Engineer: The target is the Smr domain-containing protein from a Chitinophagaceae bacterium, possibly one domain of it. Target sequence: MMLYKAEEARDKMEAPLHVVDLHIEKLCYNYRGLSNAEIILLQLDTFEKYFHLAWVHHLGTLTVIHGVGKGTLKSEIHRWLKDRPEVRSFENRYHPLYGNGATVIQFAL
The starting minibinder, our first reference: EITPDEVLNLFEKLVEEIEKYSDKWTFEEVYMAKQRFLHLLRWAEDLKDDKDFMKRLEEKGFKEKIKEGIEKWEEKNR

This is the structural model for those sequences.
């Protein structure tokens, strides 16, 4: 798997974000027909897209808003982050705006 | 919150997406399909003590079909 997308030459890639909000209502207009697992996969797809954008654009950090609910999304994000060479550290800290519903990722270089 | 039936359905759905649409996938789409596959494998691992689930997963051959579909795409596009 290449770390950088071959499609950068098309120059219509989405801009990176320092803060990505994964609440389902931000991602999908009509999510009523989706199962819980389908919602989580959509959220993970979105997270991974912006993780890659933040990495290739050298943002240094990425804050991910996943909510506090049952913690399933947070757990999946943390599981995905463990072992990734792009990640120096990550932590779920209290956030002034999002409470414990955010994870802050510090990228390696 | 994620149930065995949901995981099996998502495996099946990924197989169907590969069979129907993968010939039109970009590198980004195959990358995302691989990440989705990894999430499903992790969820299947969380369910490994559910013998009915494991039997159903093995009988359908979803993991092999997805792996083969992704490998076929990569051979054509590399």
């Amino acid at each position: 798997m290449m770390l950088y997308k071959a499609e950068e030459a098309r120059d219509k890639m989405e801009a990176p974000l320092h803060v990505v909000d994964l609440h389902i209502e931000k991602l999908c207009y009509n999510y009523r027909g989706l199962s819980n697992a389908e919602i989580i996969l959509l959220q993970l797809d979105t997270f991974e897209k912006y993780f890659h954008l933040a990495w290739v654009h050298h943002l240094g950090t990425l804050t991910v808003i996943h909510g506090v609910g049952k913690g399933t999304l947070k757990s999946e994000i943390h599981r995905w982050l463990k072992d990734r060479p792009e990640v120096r550290s990550f932590e779920n800290r209290y956030h002034p705006l999002y409470g414990n519903g955010a994870t802050v990722i510090q990228f390696a270089l | 919150e994620i149930t065995p039936d949901e995981v099996l359905n998502l495996f099946e759905k990924l197989v169907e997406e590969i069979e129907k649409y993968s010939d039109k996938w970009t590198f980004e789409e195959v990358y995302m399909a691989k990440q989705r596959f990894l999430h499903l494998l992790r969820w299947a691992e969380d369910l490994k003590d559910d013998k009915d689930f494991m039997k159903r997963l093995e009988e359908k051959g979803f993991k092999e079909k997805i792996k083969e579909g992704i490998e076929k795409w990569e051979e054509k596009n590399r």
Structures and binding outcomes alike are computed here; nothing has been measured.

Engineer: Round one puts histidine in place of Glu1, tyrosine in place of Leu10 and arginine in place of Leu40. How would you describe the predicted impact on binding?

Analyst: Negative, most likely. In the reference, Glu1, in the binder's opening loop, pairs its charge with the target's Lys70. Leu10, on helix 1, rests against the target's Ala37, Glu38 and Leu41, while Leu40, on helix 2, has no steady contact. The variant gets no reliable placement, so its new contacts are unknown. Losing the negative charge at position 1 may contribute, but the three substitutions aren't separated. The reference stays.

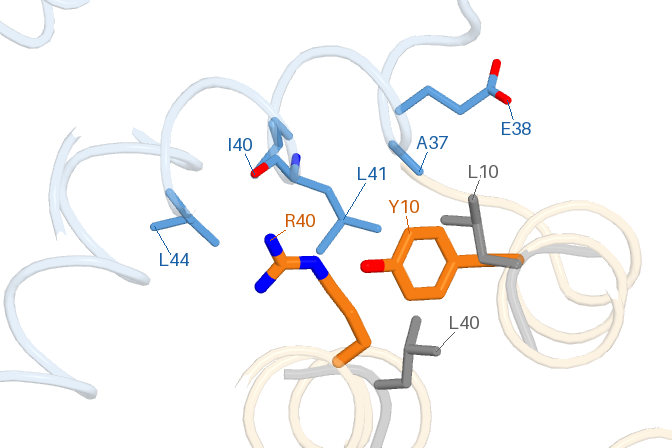
Tyrosine in place of Leu10 and arginine in place of Leu40, laid onto the earlier design's pose, with the old side chains gray, the new ones orange and the target's residues, including Ala37, Glu38 and Leu41, blue. In every panel, a dashed line is a polar contact in that particular model; only those that persist from model to model count as bonds in the text.

Engineer: Next, isoleucine in place of Glu6 and arginine in place of Gln35. Should this variant bind the target worse than the reference?

Analyst: Yes, far worse, by prediction. Glu6, on helix 1, touches the target's Ser35 and Ala37, and its side chain hydrogen-bonds to the backbone of Asn36. Gln35, on helix 2, hydrogen-bonds to the target's Trp80. Isoleucine cannot make a side-chain hydrogen bond, which may be part of the problem, though the model doesn't settle on a pose and the pair was tried together. Neither substitution is kept.

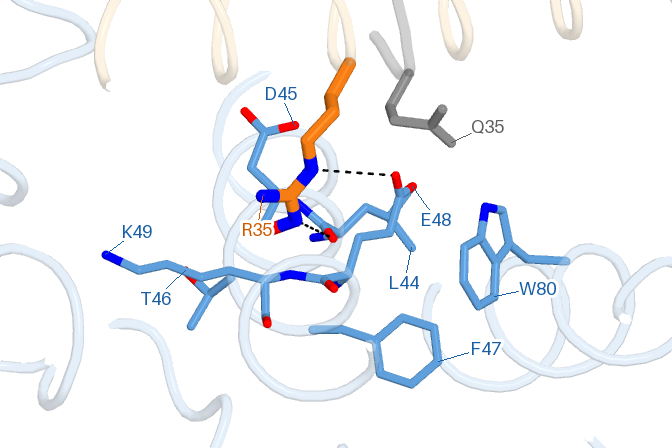
Arginine in place of Gln35, with target residues including Glu48, Lys49 and Trp80.

Engineer: I'm curious whether lysine in place of Leu10, with leucine in place of Met32, is predicted to leave the target bound more firmly than the reference does.

Analyst: No, much less firmly, according to the model. Leu10 offers a nonpolar surface to the target's Ala37, Glu38 and Leu41; Met32, on helix 2, lies against the target's Asp45. A charged lysine probably suits the nonpolar part of that first site poorly. Still, the variant's placement is uncertain, and leucine at 32 isn't tested alone. The reference is unchanged.

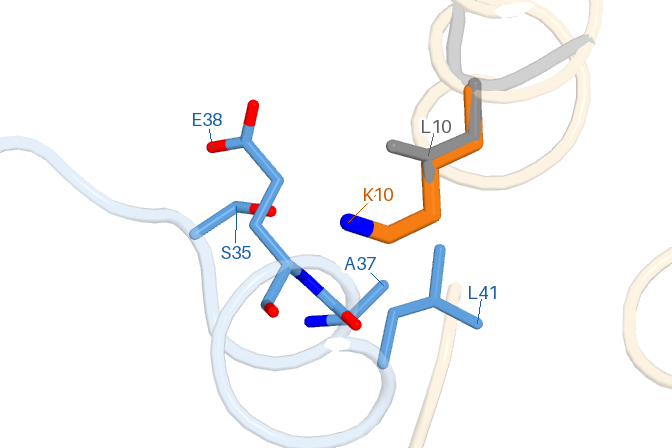
Lysine in place of Leu10, laid onto the earlier design's pose, with the target's Ser35, Ala37, Glu38 and Leu41.

Engineer: Now arginine in place of Ile2, isoleucine in place of Leu10 and phenylalanine in place of Trp43. Tell me plainly whether the predictions say this helps or harms binding.

Analyst: Harms, and by a large margin in the predictions. Ile2, in the opening loop, sits on the target's Ala37 and Ile40. Leu10 covers Ala37, Glu38 and Leu41. Trp43, on helix 2, rests on the target's Ile40, Leu41 and Glu76 and hydrogen-bonds to Glu76. Phenylalanine stays aromatic but cannot form that side-chain hydrogen bond, one plausible cost among three untested separately. No dependable pose emerges, and the reference stands.

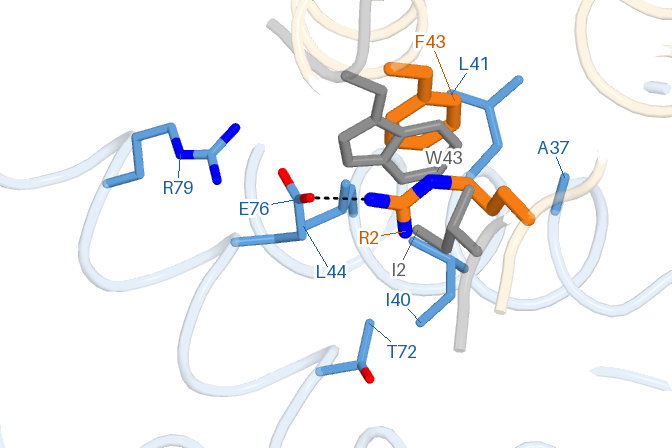
Phenylalanine in place of Trp43 and arginine in place of Ile2, with target residues including Ala37, Ile40, Leu41 and Glu76.

Engineer: Weaker or stronger, as predicted: the binder with isoleucine in place of Glu1 and glutamine in place of Lys13?

Analyst: Weaker, the model expects. In the reference, Glu1 pairs with the target's Lys70, and Lys13, on helix 1, pairs with the target's Glu38. Both replacements are uncharged, so both salt bridges would be given up, a likely reason for the loss. The variant's own contacts can't be read with confidence. We keep the reference.

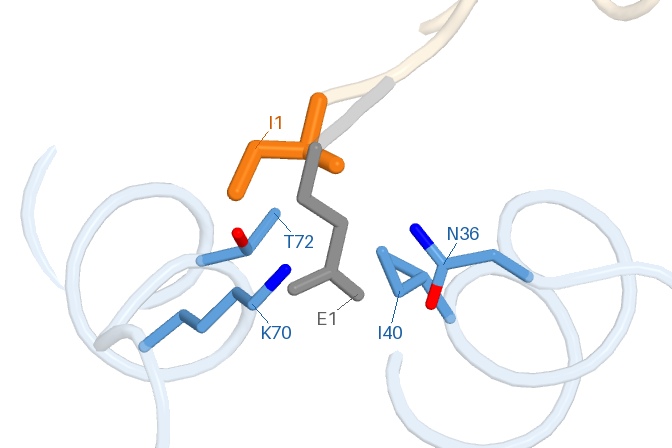
Isoleucine in place of Glu1, with the target's Asn36, Ile40, Lys70 and Thr72.

Engineer: Are leucine in place of Ile2 and glutamine in place of Lys13 tolerated together without loss of predicted affinity?

Analyst: No, a large loss of affinity is predicted. Ile2 touches the target's Ala37 and Ile40, and leucine is just as nonpolar, so polarity there doesn't explain the result. Glutamine again removes the charge that pairs with the target's Glu38, which may matter, but this round cannot isolate it, and the pose is unsettled. The reference carries on as it was.

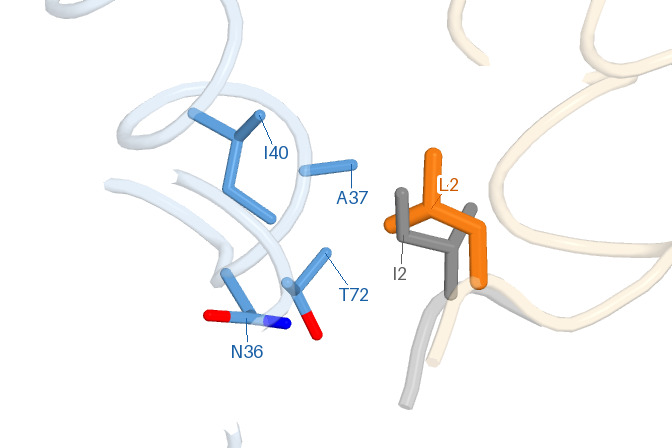
Leucine in place of Ile2, with the target's Asn36, Ala37, Ile40 and Thr72.

Engineer: One substitution this time: glutamine in place of Arg42. What is its predicted impact on binding?

Analyst: Positive, most likely. Arg42, on helix 2, lies against the target's Arg79, and glutamine keeps that contact. Removing a positive charge beside another probably eases repulsion. The predicted pose also shifts, so the benefit may not be purely local. Gln42 joins the reference.

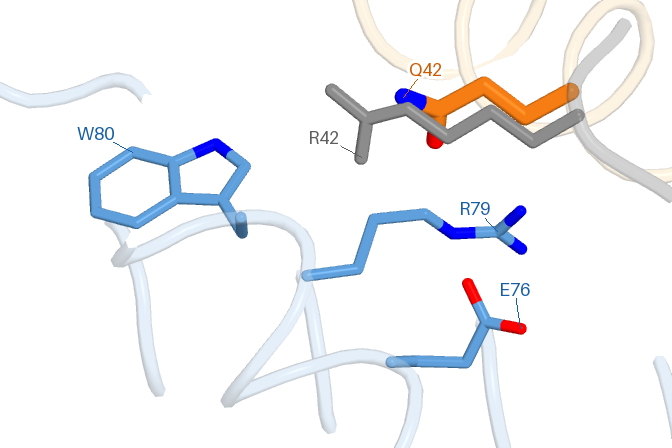
Glutamine in place of Arg42, with the target's Glu76, Arg79 and Trp80.

Engineer: From there, methionine in place of Arg36 and asparagine in place of Gln42. Should this bind worse than the reference?

Analyst: No, it should bind better, by prediction. In the shifted pose Arg36, on helix 2, touches the target's Leu3 and Leu41; Met36 keeps only Leu41. Asn42 still rests on the target's Arg79, as Gln42 did. Met32 even loses its contact with the target's Asp45, so the contacts don't explain the gain. Both substitutions go into the reference.

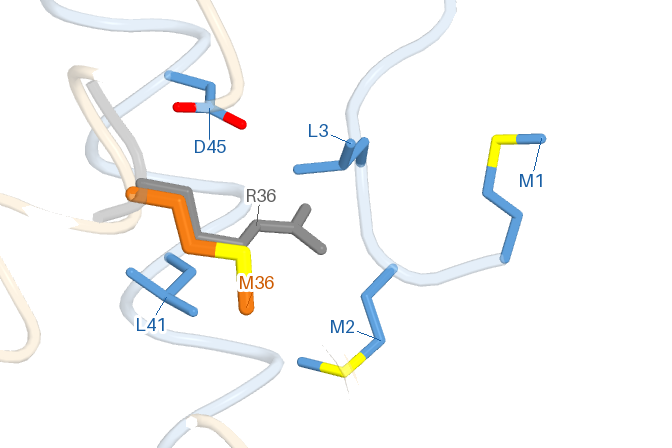
Methionine in place of Arg36, with target residues including Leu3, Leu41 and Asp45.

Engineer: Does glutamine in place of Glu6, valine in place of Leu10 and methionine in place of Glu28 leave the target bound more firmly than the reference, in the predictions?

Analyst: Yes, more firmly, the model suggests. Gln6 still touches the target's Ser35, and its side chain now hydrogen-bonds to the backbone of Ala37 rather than Asn36. Val10 keeps Leu41 but loses Ala37 and Glu38. Met28, on helix 2, reaches the target's His52, where Glu28 had no steady contact; a longer, nonpolar side chain may help there. Elsewhere, the binder's Glu29 pairs with the target's Arg10, Met32 regains Asp45 and Gln35 meets Glu48. The gain belongs to the trio, which is carried forward.

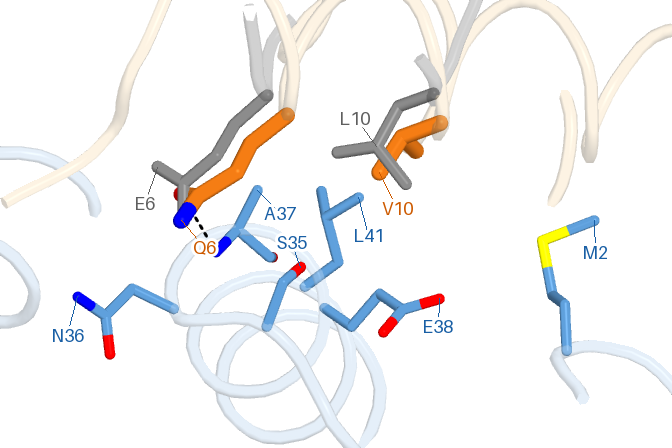
Valine in place of Leu10 and glutamine in place of Glu6, with target residues including Ser35, Asn36, Ala37 and Leu41.

Engineer: Then alanine in place of Asn9 and glutamate in place of Met32. Does the model say this helps or harms?

Analyst: Neither, really; predicted binding is about the same. Asn9, on helix 1, makes only marginal contact with the target's Glu38, and Ala9 makes none that lasts. Met32 touches the target's Asp45 and Lys49. Glu32 gains a salt bridge with Lys49 but brings its negative charge close to Asp45, so attraction and repulsion may offset each other. Ile2 gains Thr72, while Glu29 loses its pairing with Arg10. The reference keeps Asn9 and Met32.

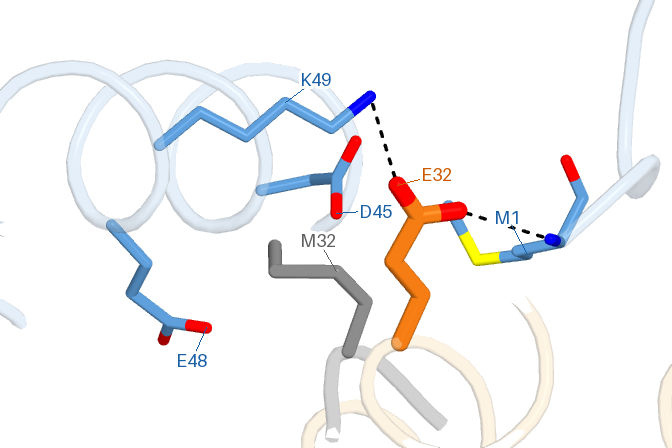
Glutamate in place of Met32, with the target's Met1, Asp45, Glu48 and Lys49.

Engineer: Weaker or stronger, by prediction: the binder with leucine in place of Met32 and arginine in place of Met36?

Analyst: Stronger, as modelled. Leu32 meets the target's Asp45 and Lys49, as Met32 did, and adds Glu48. Arg36 gives up Met2, keeps Leu41 and forms a salt bridge with the target's Asp45; that opposite-charge pairing likely helps. Tyr31, on helix 2, now touches the target's Glu48 and His52, and Val10 regains Ala37. Against that, Glu29 loses Arg10 and His39 loses Leu41. Both substitutions enter the reference, restoring the starting residue at 36.

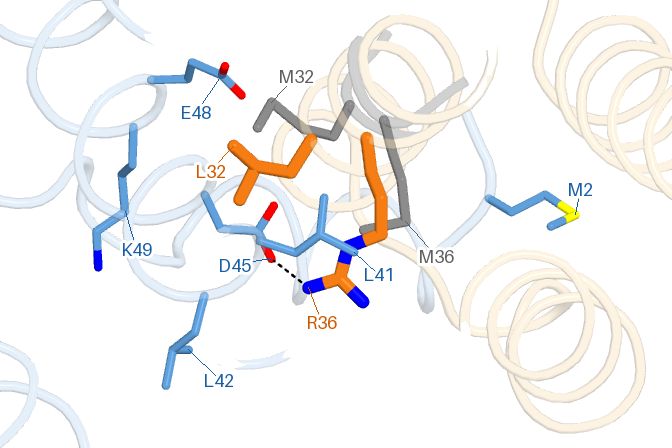
Leucine in place of Met32 and arginine in place of Met36, with target residues including Met2, Leu41, Asp45, Glu48 and Lys49.

Engineer: Is tyrosine in place of Leu40, alone, tolerated without loss of predicted affinity?

Analyst: No, the predicted loss is large. Leu40, on helix 2, now rests against the target's Leu41. Tyrosine is bulkier and more polar, so it may not fit that contact. The variant has no trustworthy pose, but with a single substitution the predicted penalty belongs to this change. Leu40 stays.

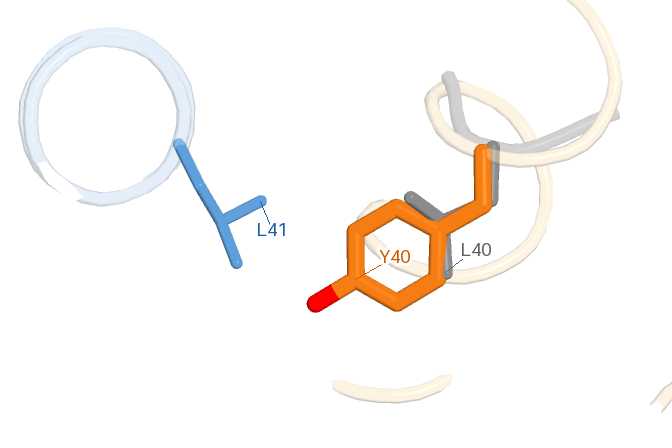
Tyrosine in place of Leu40, with the target's Leu41.

Engineer: Now glutamine in place of Tyr31, tyrosine in place of Leu32 and tyrosine in place of Leu40. What is the likely impact?

Analyst: Strongly negative, most likely. In the reference, Tyr31 touches the target's Glu48 and His52, Leu32 touches Asp45, Glu48 and Lys49, and Leu40 touches Leu41. Tyrosine at 40 is already predicted to be very costly alone, so it may account for much of this. The other two can't be judged here, and the pose is again unreliable. The reference holds.

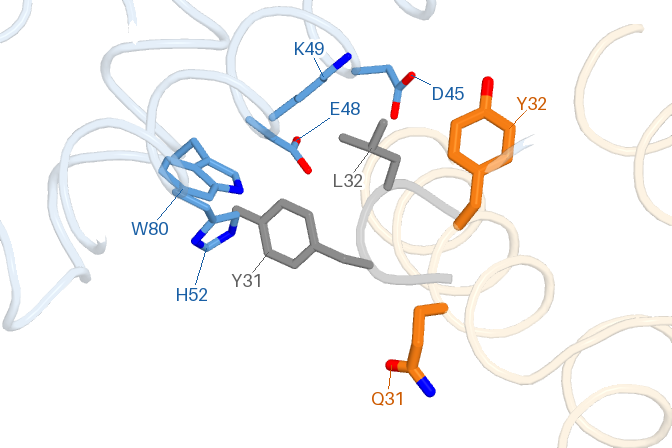
Tyrosine in place of Leu32 and glutamine in place of Tyr31, with target residues including Asp45, Glu48, Lys49 and His52.

Engineer: With phenylalanine in place of Leu40 and alanine in place of Asp46, should the binder do worse than the reference?

Analyst: Yes, worse, by prediction. Phe40 still touches the target's Leu41. Asp46, on helix 2, pairs with the target's Arg79 despite sitting near the like-charged Glu76; uncharged Ala46 makes no steady contact. Losing that pairing may contribute. Arg36 also trades Leu41 for Asp45, His39 loses Glu48 and Trp43 loses Glu76. The two substitutions remain entangled, and neither is kept.

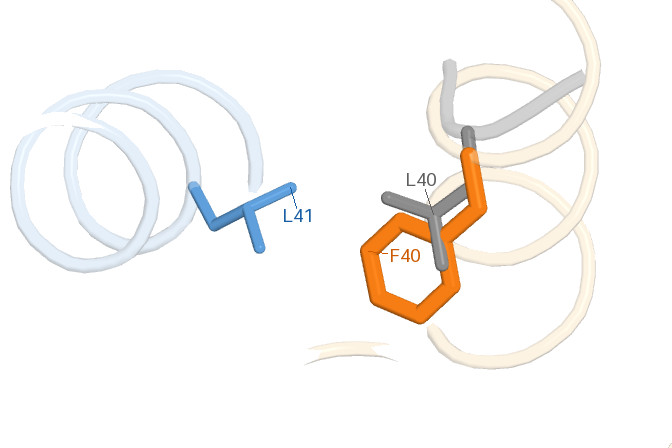
Phenylalanine in place of Leu40, with the target's Leu41.

Engineer: Would isoleucine in place of Val10, alanine in place of Leu32 and glutamate in place of Asn77 hold the target more firmly, in the predictions?

Analyst: No, less firmly, the model indicates. Ile10 keeps the target's Ala37 and Leu41 and adds Glu38. Ala32, however, loses Asp45, Glu48 and Lys49, with only a marginal touch on Leu3; its small side chain is a plausible reason for the drop. Position 77, on helix 4, has no steady contact either way. Gln6 gains Ala37 and His39 gains Leu41, but Leu40 loses Leu41. The reference is retained.

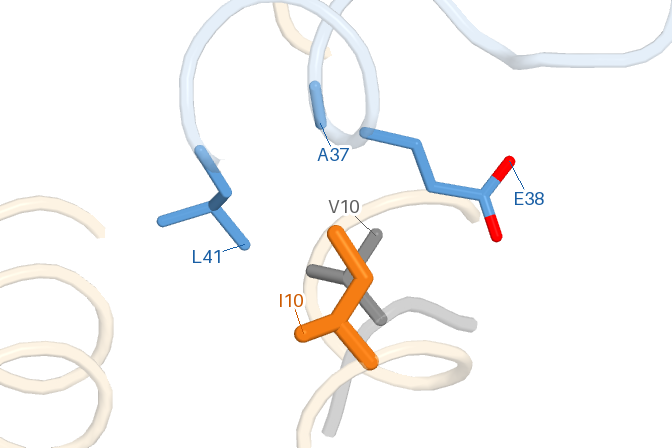
Isoleucine in place of Val10, with the target's Ala37, Glu38 and Leu41.

Engineer: Does aspartate in place of Glu1, with isoleucine in place of Leu32, help or harm predicted binding?

Analyst: Neither, really; the model sees no clear difference. Residue 1 keeps its backbone hydrogen bond to the target's Asn36, and Asp1 adds a salt bridge with Lys70. Ile32 keeps Asp45 and Glu48 but loses Lys49. Arg36 gains contact with Asp45, while Leu40 loses Leu41. These gains and losses may roughly cancel. Glu1 and Leu32 remain.

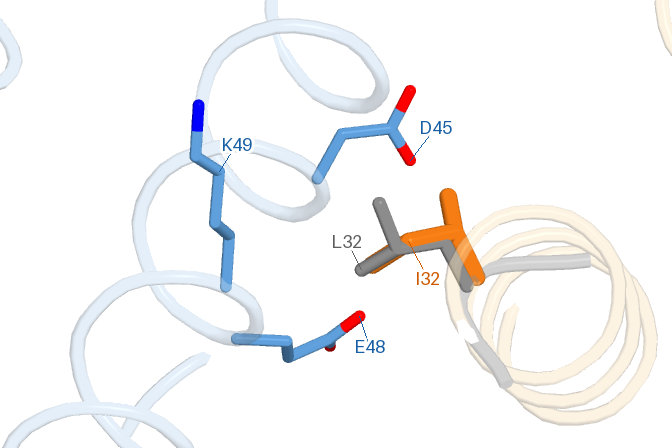
Isoleucine in place of Leu32, with the target's Asp45, Glu48 and Lys49.

Engineer: And asparagine in place of Gln35 with tyrosine in place of Asp46: weaker or stronger, as predicted?

Analyst: Neither; predicted binding is about the same. Asn35 keeps Gln35's contact with the target's Glu48 and hydrogen bond to Trp80, and also rests against Trp80. Tyr46 swaps the salt bridge with Arg79 for a hydrogen bond and direct contact, so one polar interaction may stand in for another. Tyr31 gains a hydrogen bond to the backbone of Glu48, while His39 loses contact with Glu48. The reference is unchanged.

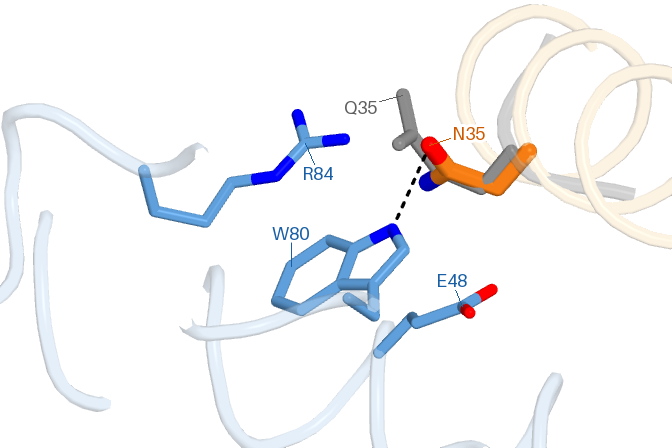
Asparagine in place of Gln35, with the target's Glu48, Trp80 and Arg84.

Engineer: Which design finishes as the overall best?

Analyst: The one from the round that introduced Leu32 and restored Arg36. It differs from the start by Gln6, Val10, Met28, Leu32 and Asn42, and is predicted to bind far better, with a confident modelled interface. Final sequence: EITPDQVLNVFEKLVEEIEKYSDKWTFMEVYLAKQRFLHLLNWAEDLKDDKDFMKRLEEKGFKEKIKEGIEKWEEKNR

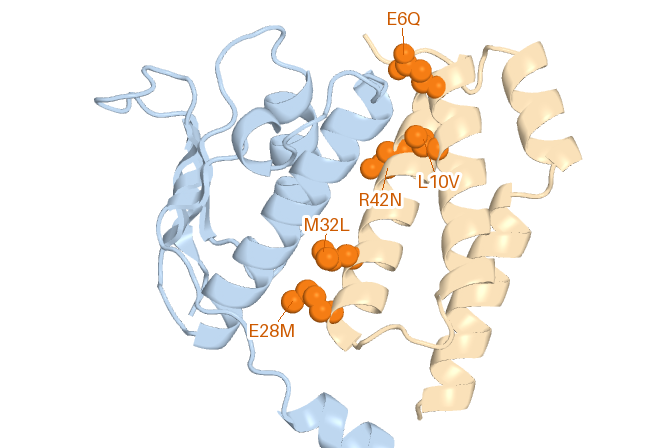
The whole final complex, with the target pale blue, the binder pale orange, and side chains that differ from the start as orange spheres.

Engineer: So what does this target want from a binder?

Analyst: The predictions favor a nonpolar patch on the binder facing the target's Ala37, Ile40 and Leu41: Ile2, Val10, Leu40 and Trp43. Keep position 40 as leucine; tyrosine there is the clearest predicted mistake. Position 10 seems to want a modest nonpolar side chain, though its variants always came with other changes.

Around that patch, polar partners matter. Gln6 suits the target's Ser35 and Ala37, Gln35 or Asn35 suits Trp80, and Lys13 matches Glu38. At position 32, leucine works well in the final design; isoleucine and glutamate came in pairs predicted to be neutral, while alanine and tyrosine came in losing sets. Met28 and Tyr31 extend contact to His52.

Near the target's Arg79, avoid a positive charge at 42: neutral glutamine improved the prediction alone, and asparagine sits in the final design. At 46, aspartate or tyrosine can engage Arg79, whereas alanine cannot. Arg36 pairs with Asp45 in the final design, but methionine was also part of an improving round, so that preference depends on context.